The binder covered a largely helical surface of YhcF, a GntR-family DNA-binding transcriptional regulator from Oceanotoga. One helix ended in two adjacent glutamates and a loop asparagine, while a second helical stretch presented an isoleucine among further glutamates, lysines and asparagines.

Target sequence: MIKIKINYSSNTPLFIQIAQAIEDDIISGIYKEDEMIISTTQLSKLLNINPTTAVKAVGLLNEENILYKKRGVGMFVSKGALEIIMEKRKNEFFNKKVKEFLDEAFKIGLNTNQIIEILRKESENRK

Starting nanobody: DVQLQASGGGSVQAGGSLRLSCVASQNSSILRYAGWYRQVPGSQRERVALIVSSKTFYAGSVEGRFTISRDNAKNSIYLQMNNLKPEDSAVYYCRAIITTPYWGQGTQVTVSS

Predicted structure:
Amino acid sequence: MIKIKINYSSNTPLFIQIAQAIEDDIISGIYKEDEMIISTTQLSKLLNINPTTAVKAVGLLNEENILYKKRGVGMFVSKGALEIIMEKRKNEFFNKKVKEFLDEAFKIGLNTNQIIEILRKESENRK
Amino acid sequence: DVQLQASGGGSVQAGGSLRLSCVASQNSSILRYAGWYRQVPGSQRERVALIVSSKTFYAGSVEGRFTISRDNAKNSIYLQMNNLKPEDSAVYYCRAIITTPYWGQGTQVTVSS
Repeated sequence: MIKIKINYSSNTPLFIQIAQAIEDDIISGIYKEDEMIISTTQLSKLLNINPTTAVKAVGLLNEENILYKKRGVGMFVSKGALEIIMEKRKNEFFNKKVKEFLDEAFKIGLNTNQIIEILRKESENRK
Repeated sequence: DVQLQASGGGSVQAGGSLRLSCVASQNSSILRYAGWYRQVPGSQRERVALIVSSKTFYAGSVEGRFTISRDNAKNSIYLQMNNLKPEDSAVYYCRAIITTPYWGQGTQVTVSS
């Protein structure tokens, strides 16, 4: 595990931020399928956080079939975990991030056509 | 904004069947990654079944007896529970899996011996 970035001023609960950081390490290839991840004890020491928070983060990923548990050994990256993470990230994007973006845009008086043009221009600028 | 509504629980004799339903209020794409979980008071929540796009996953204790499915036209997922056992008694929850998950309210399943 190379880096975990925690934003203590964020509205996102700490255990979710930790879970996302583990997912990012899987996406980047730091953790491969069937590889054992950092223990919750080591994770809580590394981040100087309550052990319960580390357990909660790893437990969430286990509940989502991104990690699997070998009792008495540790937590491991599930087969197909990258595909599962991408499906979760798509679900979040389509069903939450787009809506939050549009809600803010409408609050400041933008209409649909203005939003489309802004997105088109910004997309071109990133090429 | 999206609400999940679970139904179909009830009491049944061992060996019986029940079908649970979970309906999303809007935008059925939220159920592309979703699942059923169950909890007995005093125990940790247990994953029962997941549907991830077209793939399904089951807990070993229910494999062969339970089937998860999705109907995109009805914005719904289902859990068909066959050959029910007393140890299947629990509150069942549906969940749409995103970063901050959307949970349905639970539905009680009680299986009498």

All structures and outcomes described here were predicted by a model, and none was tested in the laboratory. Residues are numbered sequentially along each chain, without an antibody numbering scheme.

At the outset, binder Arg45 and Arg95 formed salt bridges to target Glu63, with Arg95 also reaching Glu64. Binder Arg32 and Lys55 paired with target Glu87 and Glu83, respectively, and the CDR1 and CDR3 backbones hydrogen-bonded to target Asn91. In each round, a script made three swaps in the best design so far, called the template.

## Round 1

With S29N, I30L and F57H, the design came out behind in the prediction. Binder Ser29 had hydrogen-bonded to target Asn95, which the new asparagine only grazed, and binder Arg45 lost its salt bridge. Binder Leu30 preserved the isoleucine's contacts and His57 gained a hydrogen bond to target Asn65, apparently too little compensation.

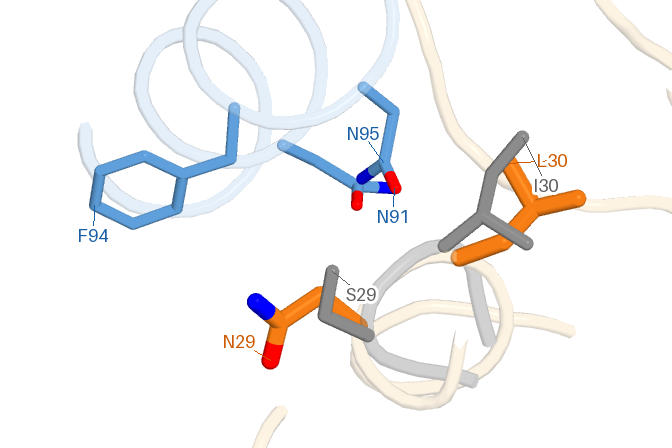
I30L and S29N beside target Asn91 and Asn95, with old side chains gray, new ones orange and target residues blue. These views use one predicted model apiece and draw its polar contacts as dashes; the text counts only contacts that most of the models share.

## Round 2

F57Y, T99S and Y102F left predicted affinity about the same, and the template was retained. Binder Ser99 replaced threonine's packing with a hydrogen bond to target Gln20, keeping the backbone bond to Glu92. Binder Tyr57 merely brushed the surface, and position 102 stayed out of steady contact. Gains elsewhere, including binder Pro101 against target Phe15 and Ile16, brought no net benefit.

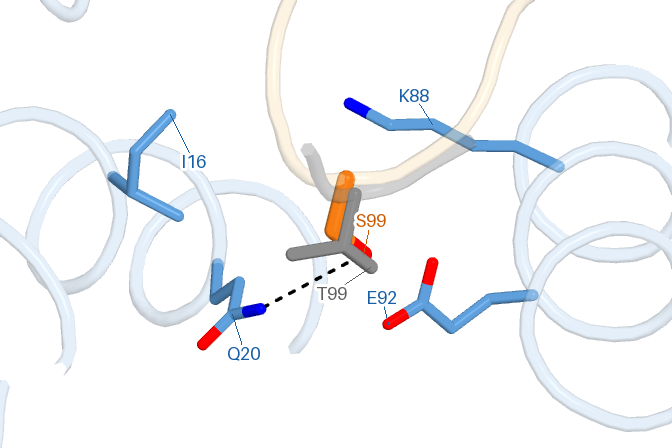
T99S near target Ile16, Gln20 and Glu92.

## Round 3

Y33H, S53N and I97W made the nanobody far less likely to bind, by the model. No reliable pose emerged. Binder Tyr33 and Ile97 had both contacted target Glu64 and Lys88, so tryptophan may have crowded a shared space, although its effect was not isolated.

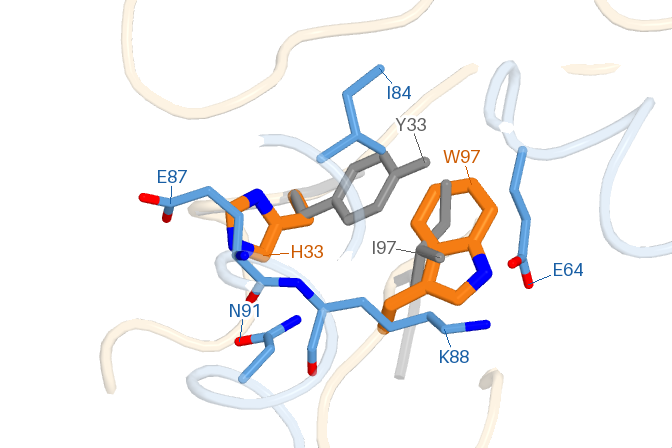
Y33H and I97W laid onto the template's pose, near target Glu64, Lys88 and Asn91.

## Round 4

Predicted affinity was far lower after S53R, I98L and Y102W. Binder Ser53 had rested against target Glu87, and binder Ile98 against target Asn91 and Glu92, but the variant could not be placed with confidence. Leucine branches farther from the backbone than isoleucine and perhaps fitted this helix less well.

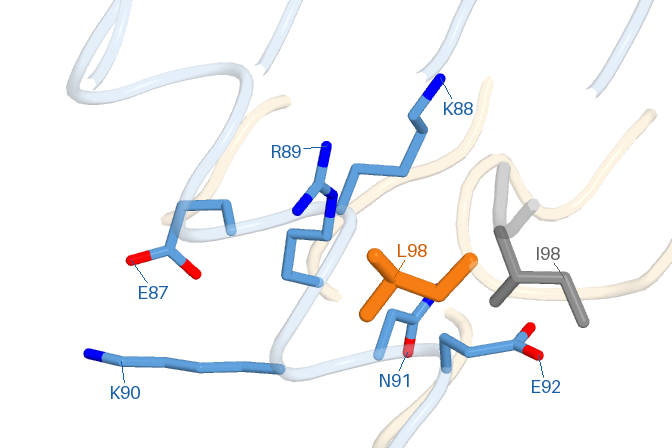
I98L on the template's pose, beside target Asn91 and Glu92.

## Round 5

The variant carrying I30L, L50P and Y102H fell far behind in the prediction. Its binding mode was uncertain. Since binder Leu30 had kept its contacts in round 1, proline was a likelier cause: it replaced a leucine lying against target Asn65 and, lacking an amide hydrogen, could have disturbed the nanobody's backbone.

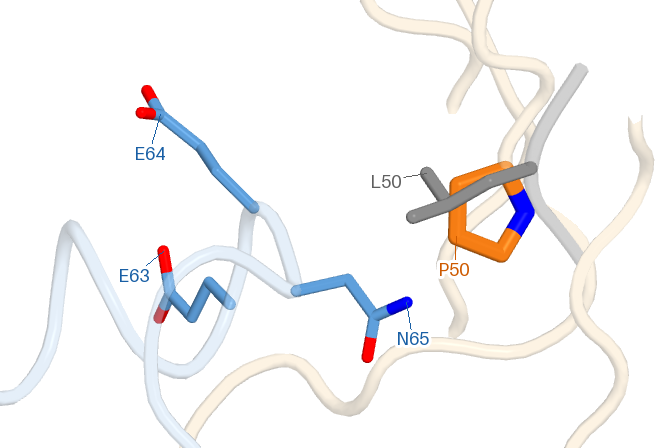
L50P on the template's pose, near target Glu63, Glu64 and Asn65.

## Round 6

N27D, I97D and I98F gave much lower predicted affinity. The model found no convincing complex. Binder Asn27 had made no steady contact, whereas Ile97 and Ile98 had sat against the target helices. Aspartate at 97 would have put negative charge near target Glu64, a plausible source of repulsion.

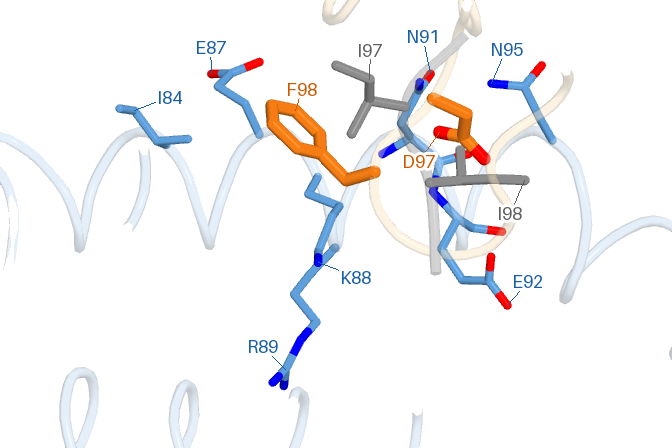
I98F and I97D on the template's pose, near target Lys88, Asn91 and Glu92.

## Round 7

By the model, I30S, V52R and R95N left the design far less likely to bind. No dependable pose remained. Neutral asparagine could not reproduce binder Arg95's salt bridges to target Glu63 and Glu64, and serine offered less packing surface to target Asn95 than isoleucine had. Either loss may have mattered, as may arginine's bulk at 52.

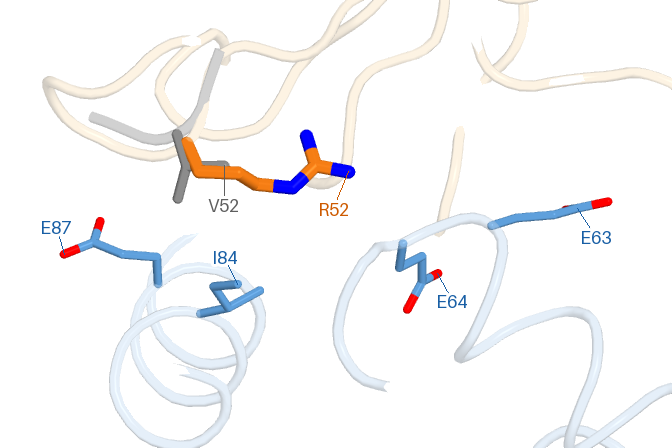
V52R on the template's pose, beside target Ile84 and Glu87.

## Round 8

With S53R, F57Y and I98V, the design came out ahead in the prediction and became the template. Binder Arg53 added a salt bridge to target Glu87, where serine had only packed. Binder Val98 kept the contacts with target Asn91 and Glu92, while binder Tyr57 grazed target Asn65 and Ile84. The charge pair was an attractive explanation, but the same arginine had not rescued round 4, and no swap was tried alone.

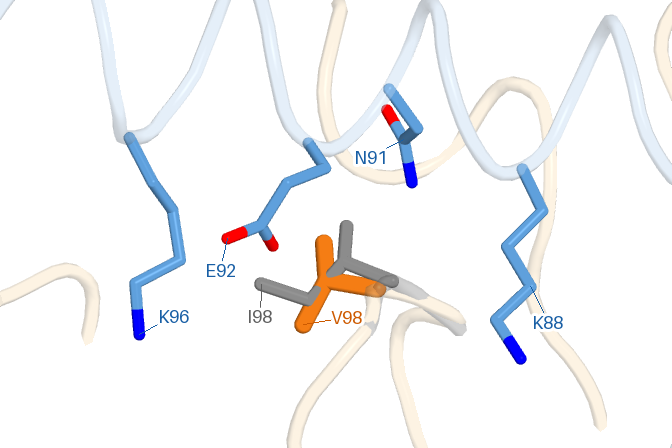
I98V beside target Lys88, Asn91 and Glu92.

## Round 9

L50V, R95Y and Y102R sharply lowered predicted affinity. The variant had no trustworthy pose. Binder Leu50 had touched the target only lightly and Tyr102 not steadily, which pointed to the removal of Arg95's charge from beside target Glu63 and Glu64.

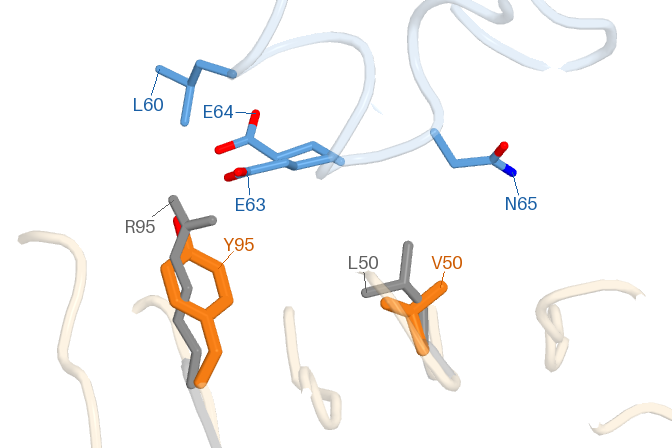
R95Y and L50V on the template's pose, near target Glu63, Glu64 and Asn65.

## Round 10

N27L, L50Y and V98I put the design far behind in the prediction. Its placement was unresolved. Leucine lacked the polar side chain of binder Asn27, which in this template hydrogen-bonded to target Asn95, and tyrosine may have been too large near target Glu64 and Asn65. Binder Ile98 simply restored the starting residue.

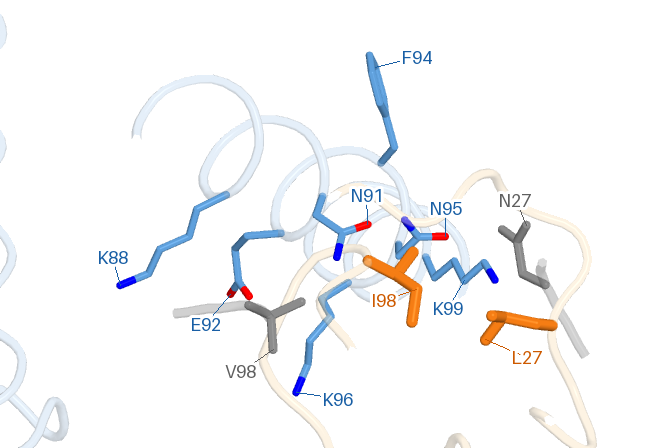
V98I and N27L on the template's pose, near target Asn91, Glu92 and Asn95.

## Round 11

After K55Y, R95F and I97Y, binding was much less likely, by the model. No credible pose was obtained. Binder Lys55 had paired with target Glu83, and binder Arg95 with target Glu63 and Glu64, so the uncharged rings probably removed attraction to both helical stretches at once.

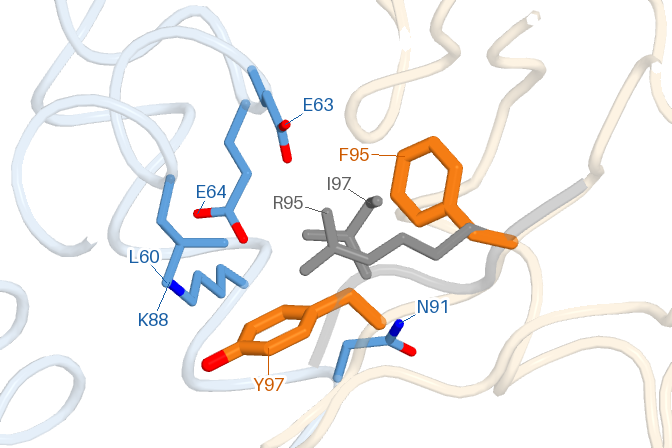
I97Y and R95F on the template's pose, beside target Glu63, Glu64 and Lys88.

## Round 12

Predicted affinity was far higher with Y33V, R53K and R95K, and all three passed into the template. Binder Val33 packed against target Glu87 and Asn91, giving up tyrosine's hydrogen bond to the Glu64 backbone and its packing with Ile84 and Lys88. Binder Lys95 kept the bridges to target Glu63 and Glu64, whereas binder Lys53 touched target Glu87 without arginine's salt bridge.

Elsewhere, binder Ser29 and Thr99 gained hydrogen bonds to target Asn95 and Glu92, respectively, and binder Tyr57 settled against target Ile84, though binder Pro101 left target Leu60. Smaller side chains may have let the loops seat better, but the credit belonged to the swaps jointly.

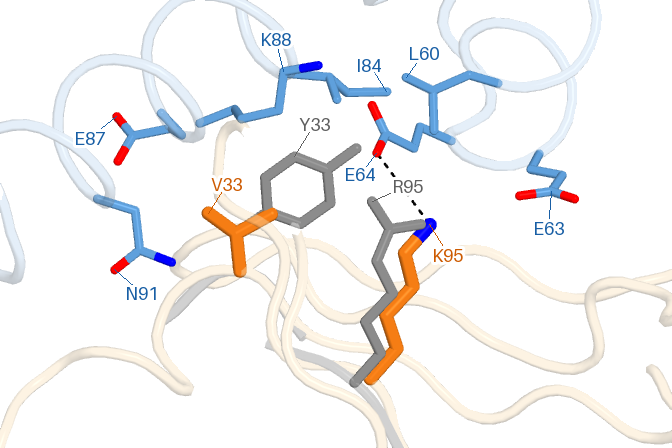
Y33V and R95K near target Glu63, Glu64, Glu87 and Asn91.

## Round 13

Y57F, I97G and T100R came out far behind in the prediction. Glycine lost binder Ile97's contacts with target Glu64, Lys88 and Asn91, and binder Arg100 found no steady partner. The nanobody shifted, bringing its Phe57 onto target Gly80 and Glu83 and breaking CDR1 hydrogen bonds to target Asn91 and Asn95. This suggested that the isoleucine had helped fix the orientation.

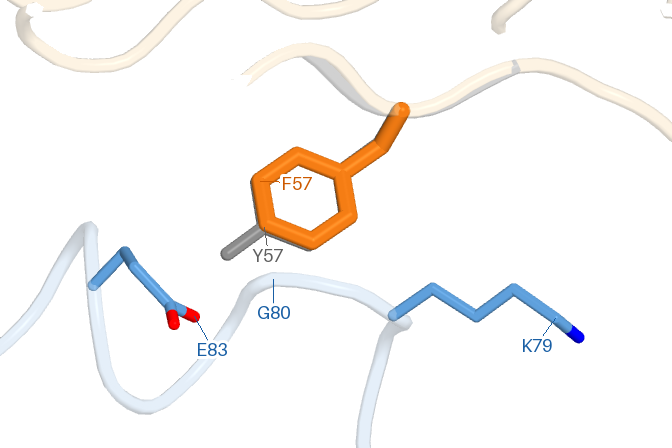
Y57F near target Lys79, Gly80 and Glu83, with the template laid onto the new pose.

## Round 14

The swaps I30N, K55H and T100D gave far lower predicted affinity. The complex could not be modelled confidently. Histidine, mostly neutral, was presumably a poor substitute for binder Lys55 opposite target Glu83, and asparagine may not have matched binder Ile30's packing against target Asn95.

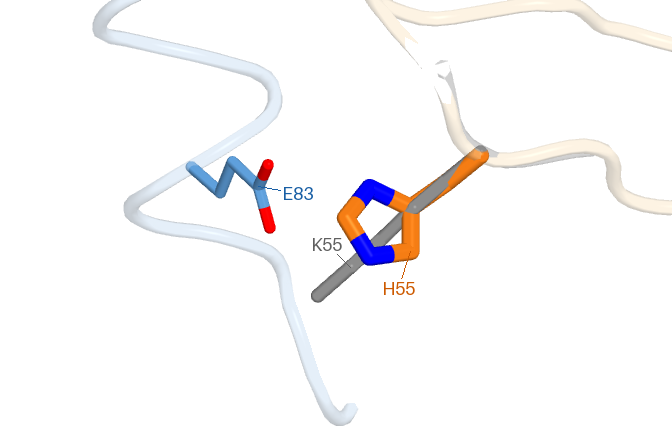
K55H on the template's pose, beside target Glu83.

## Round 15

A nanobody bearing S28D, R32N and V52F was far less likely to bind, by the model. It had no well-defined pose. Binder Arg32's charge, previously paired with target Glu87, was gone, and phenylalanine may have overfilled the space where binder Val52 had met target Ile84 and Glu87.

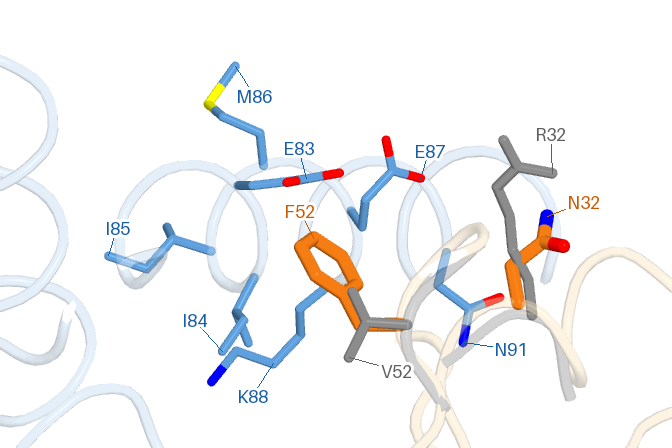
V52F and R32N on the template's pose, near target Ile84 and Glu87.

## Round 16

K95R, I97E and V98I lowered predicted affinity greatly. In a shifted pose, binder Arg95 hydrogen-bonded to the backbone of target Glu63 without lysine's salt bridges, and CDR1 lost bonds to target Asn91 and Asn95. Binder Glu97 only skimmed target Glu64, where isoleucine had packed, consistent with repulsion between like charges.

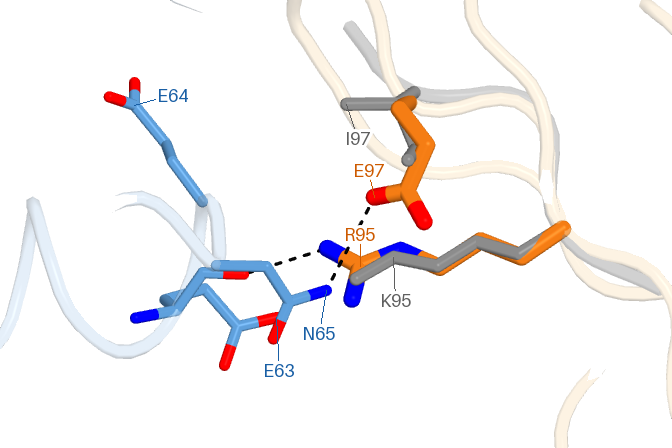
K95R and I97E near target Glu63, Glu64 and Asn65, with the template laid onto the new pose.

## Round 17

With Q26E, I30T and L50F, the design finished far behind in the prediction. Binder Phe50 lay against target Asn65 and Ile84, whereas leucine had met Glu64. The pose moved, leaving binder Glu26 and Thr30 without steady contacts and detaching Ser29 from target Asn95. Either the larger ring or weaker CDR1 packing could have prompted the move.

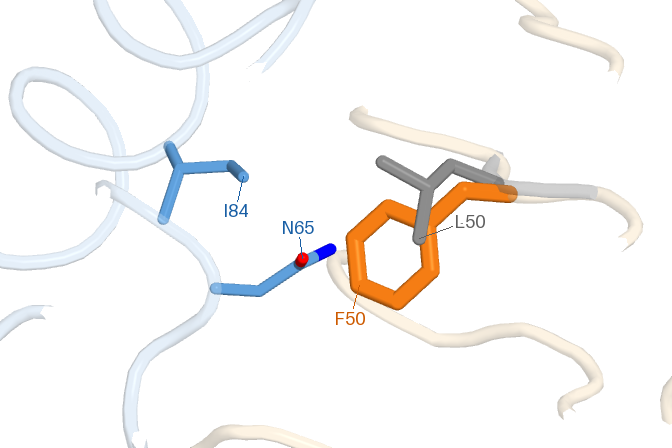
L50F near target Asn65 and Ile84, with the template laid onto the new pose.

## Round 18

Y57F, K95R and V98I, each a return to the starting residue, gave lower predicted affinity. Binder Phe57 still met target Ile84, binder Arg95 bridged target Glu63 and Glu64, and binder Ile98 lay against target Asn91 and Glu92. These nearly unchanged contacts did not explain the decline.

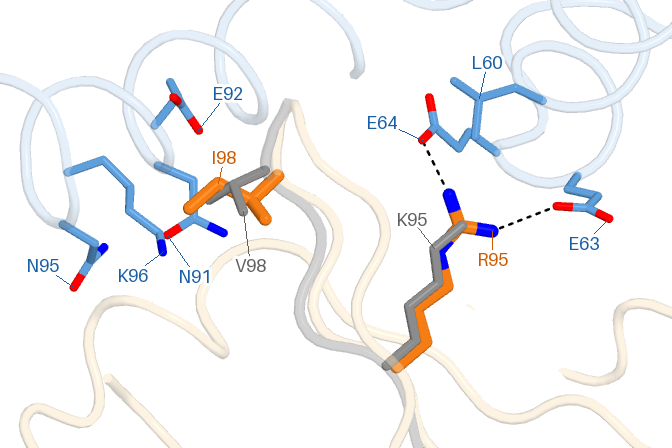
V98I and K95R beside target Glu63, Glu64, Asn91 and Glu92.

## Round 19

L50H, V52Y and V98K made binding far less likely, by the model. No pose was assigned with confidence. Binder Leu50, Val52 and Val98 had supplied compact nonpolar contacts across both helical stretches, and their larger, more polar replacements may have been hard to bury.

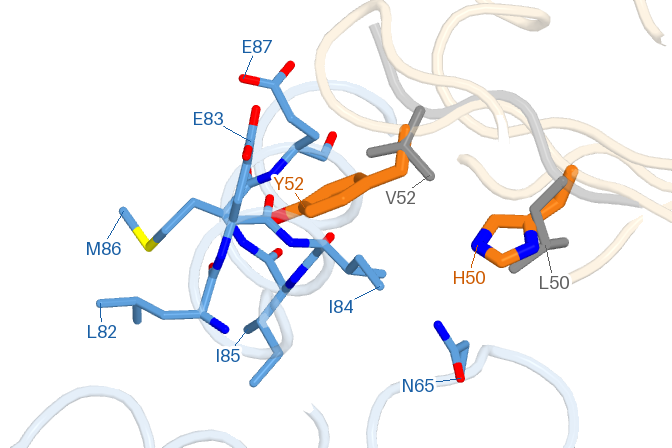
V52Y and L50H on the template's pose, near target Asn65, Ile84 and Glu87.

## What the predictions favored

The best design overall arose in round 12 and stood far ahead of the start in the prediction, with a confidently modelled interface. It carried Y33V, S53K, F57Y, R95K and I98V.

Final sequence: DVQLQASGGGSVQAGGSLRLSCVASQNSSILRVAGWYRQVPGSQRERVALIVKSKTYYAGSVEGRFTISRDNAKNSIYLQMNNLKPEDSAVYYCKAIVTTPYWGQGTQVTVSS

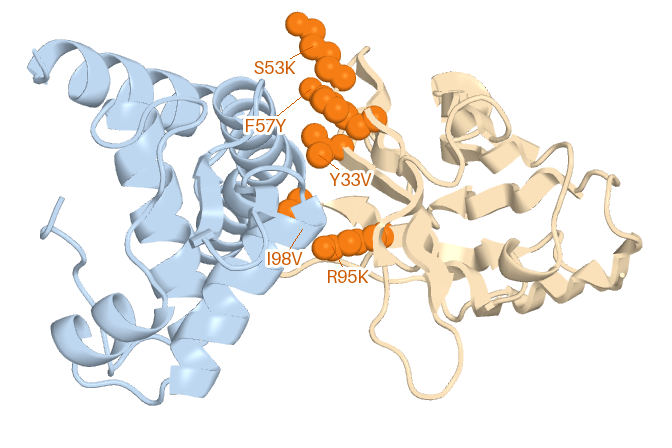
The final complex, with the target pale blue, the binder pale orange and side chains differing from the start as orange spheres.

The predictions favored positive charges facing the target's glutamates: binder Lys95 opposite Glu63 and Glu64, Lys55 opposite Glu83, and Arg32, with Lys53 nearby, opposite Glu87. Between these, they favored compact aliphatic side chains at binder Val33, Leu50, Val52, Ile97 and Val98, with Tyr57 against target Ile84. Hydrogen bonds completed the interface, from binder Ser29 and the Ile30 backbone to the target's Asn91–Asn95 stretch, from binder Thr99 to target Glu92, and from framework Tyr37 and Arg47 to the target's Asn62–Asn65 segment.

The changes to avoid in the binder were removal of charge at 32, 55 or 95, rings or proline at 50, bulky residues at 52, and acidic, aromatic or glycine replacements for Ile97. Because swaps always came in groups, these preferences were inferences from combinations, which together pointed to a closely fitting nonpolar surface bordered by well-placed positive charges.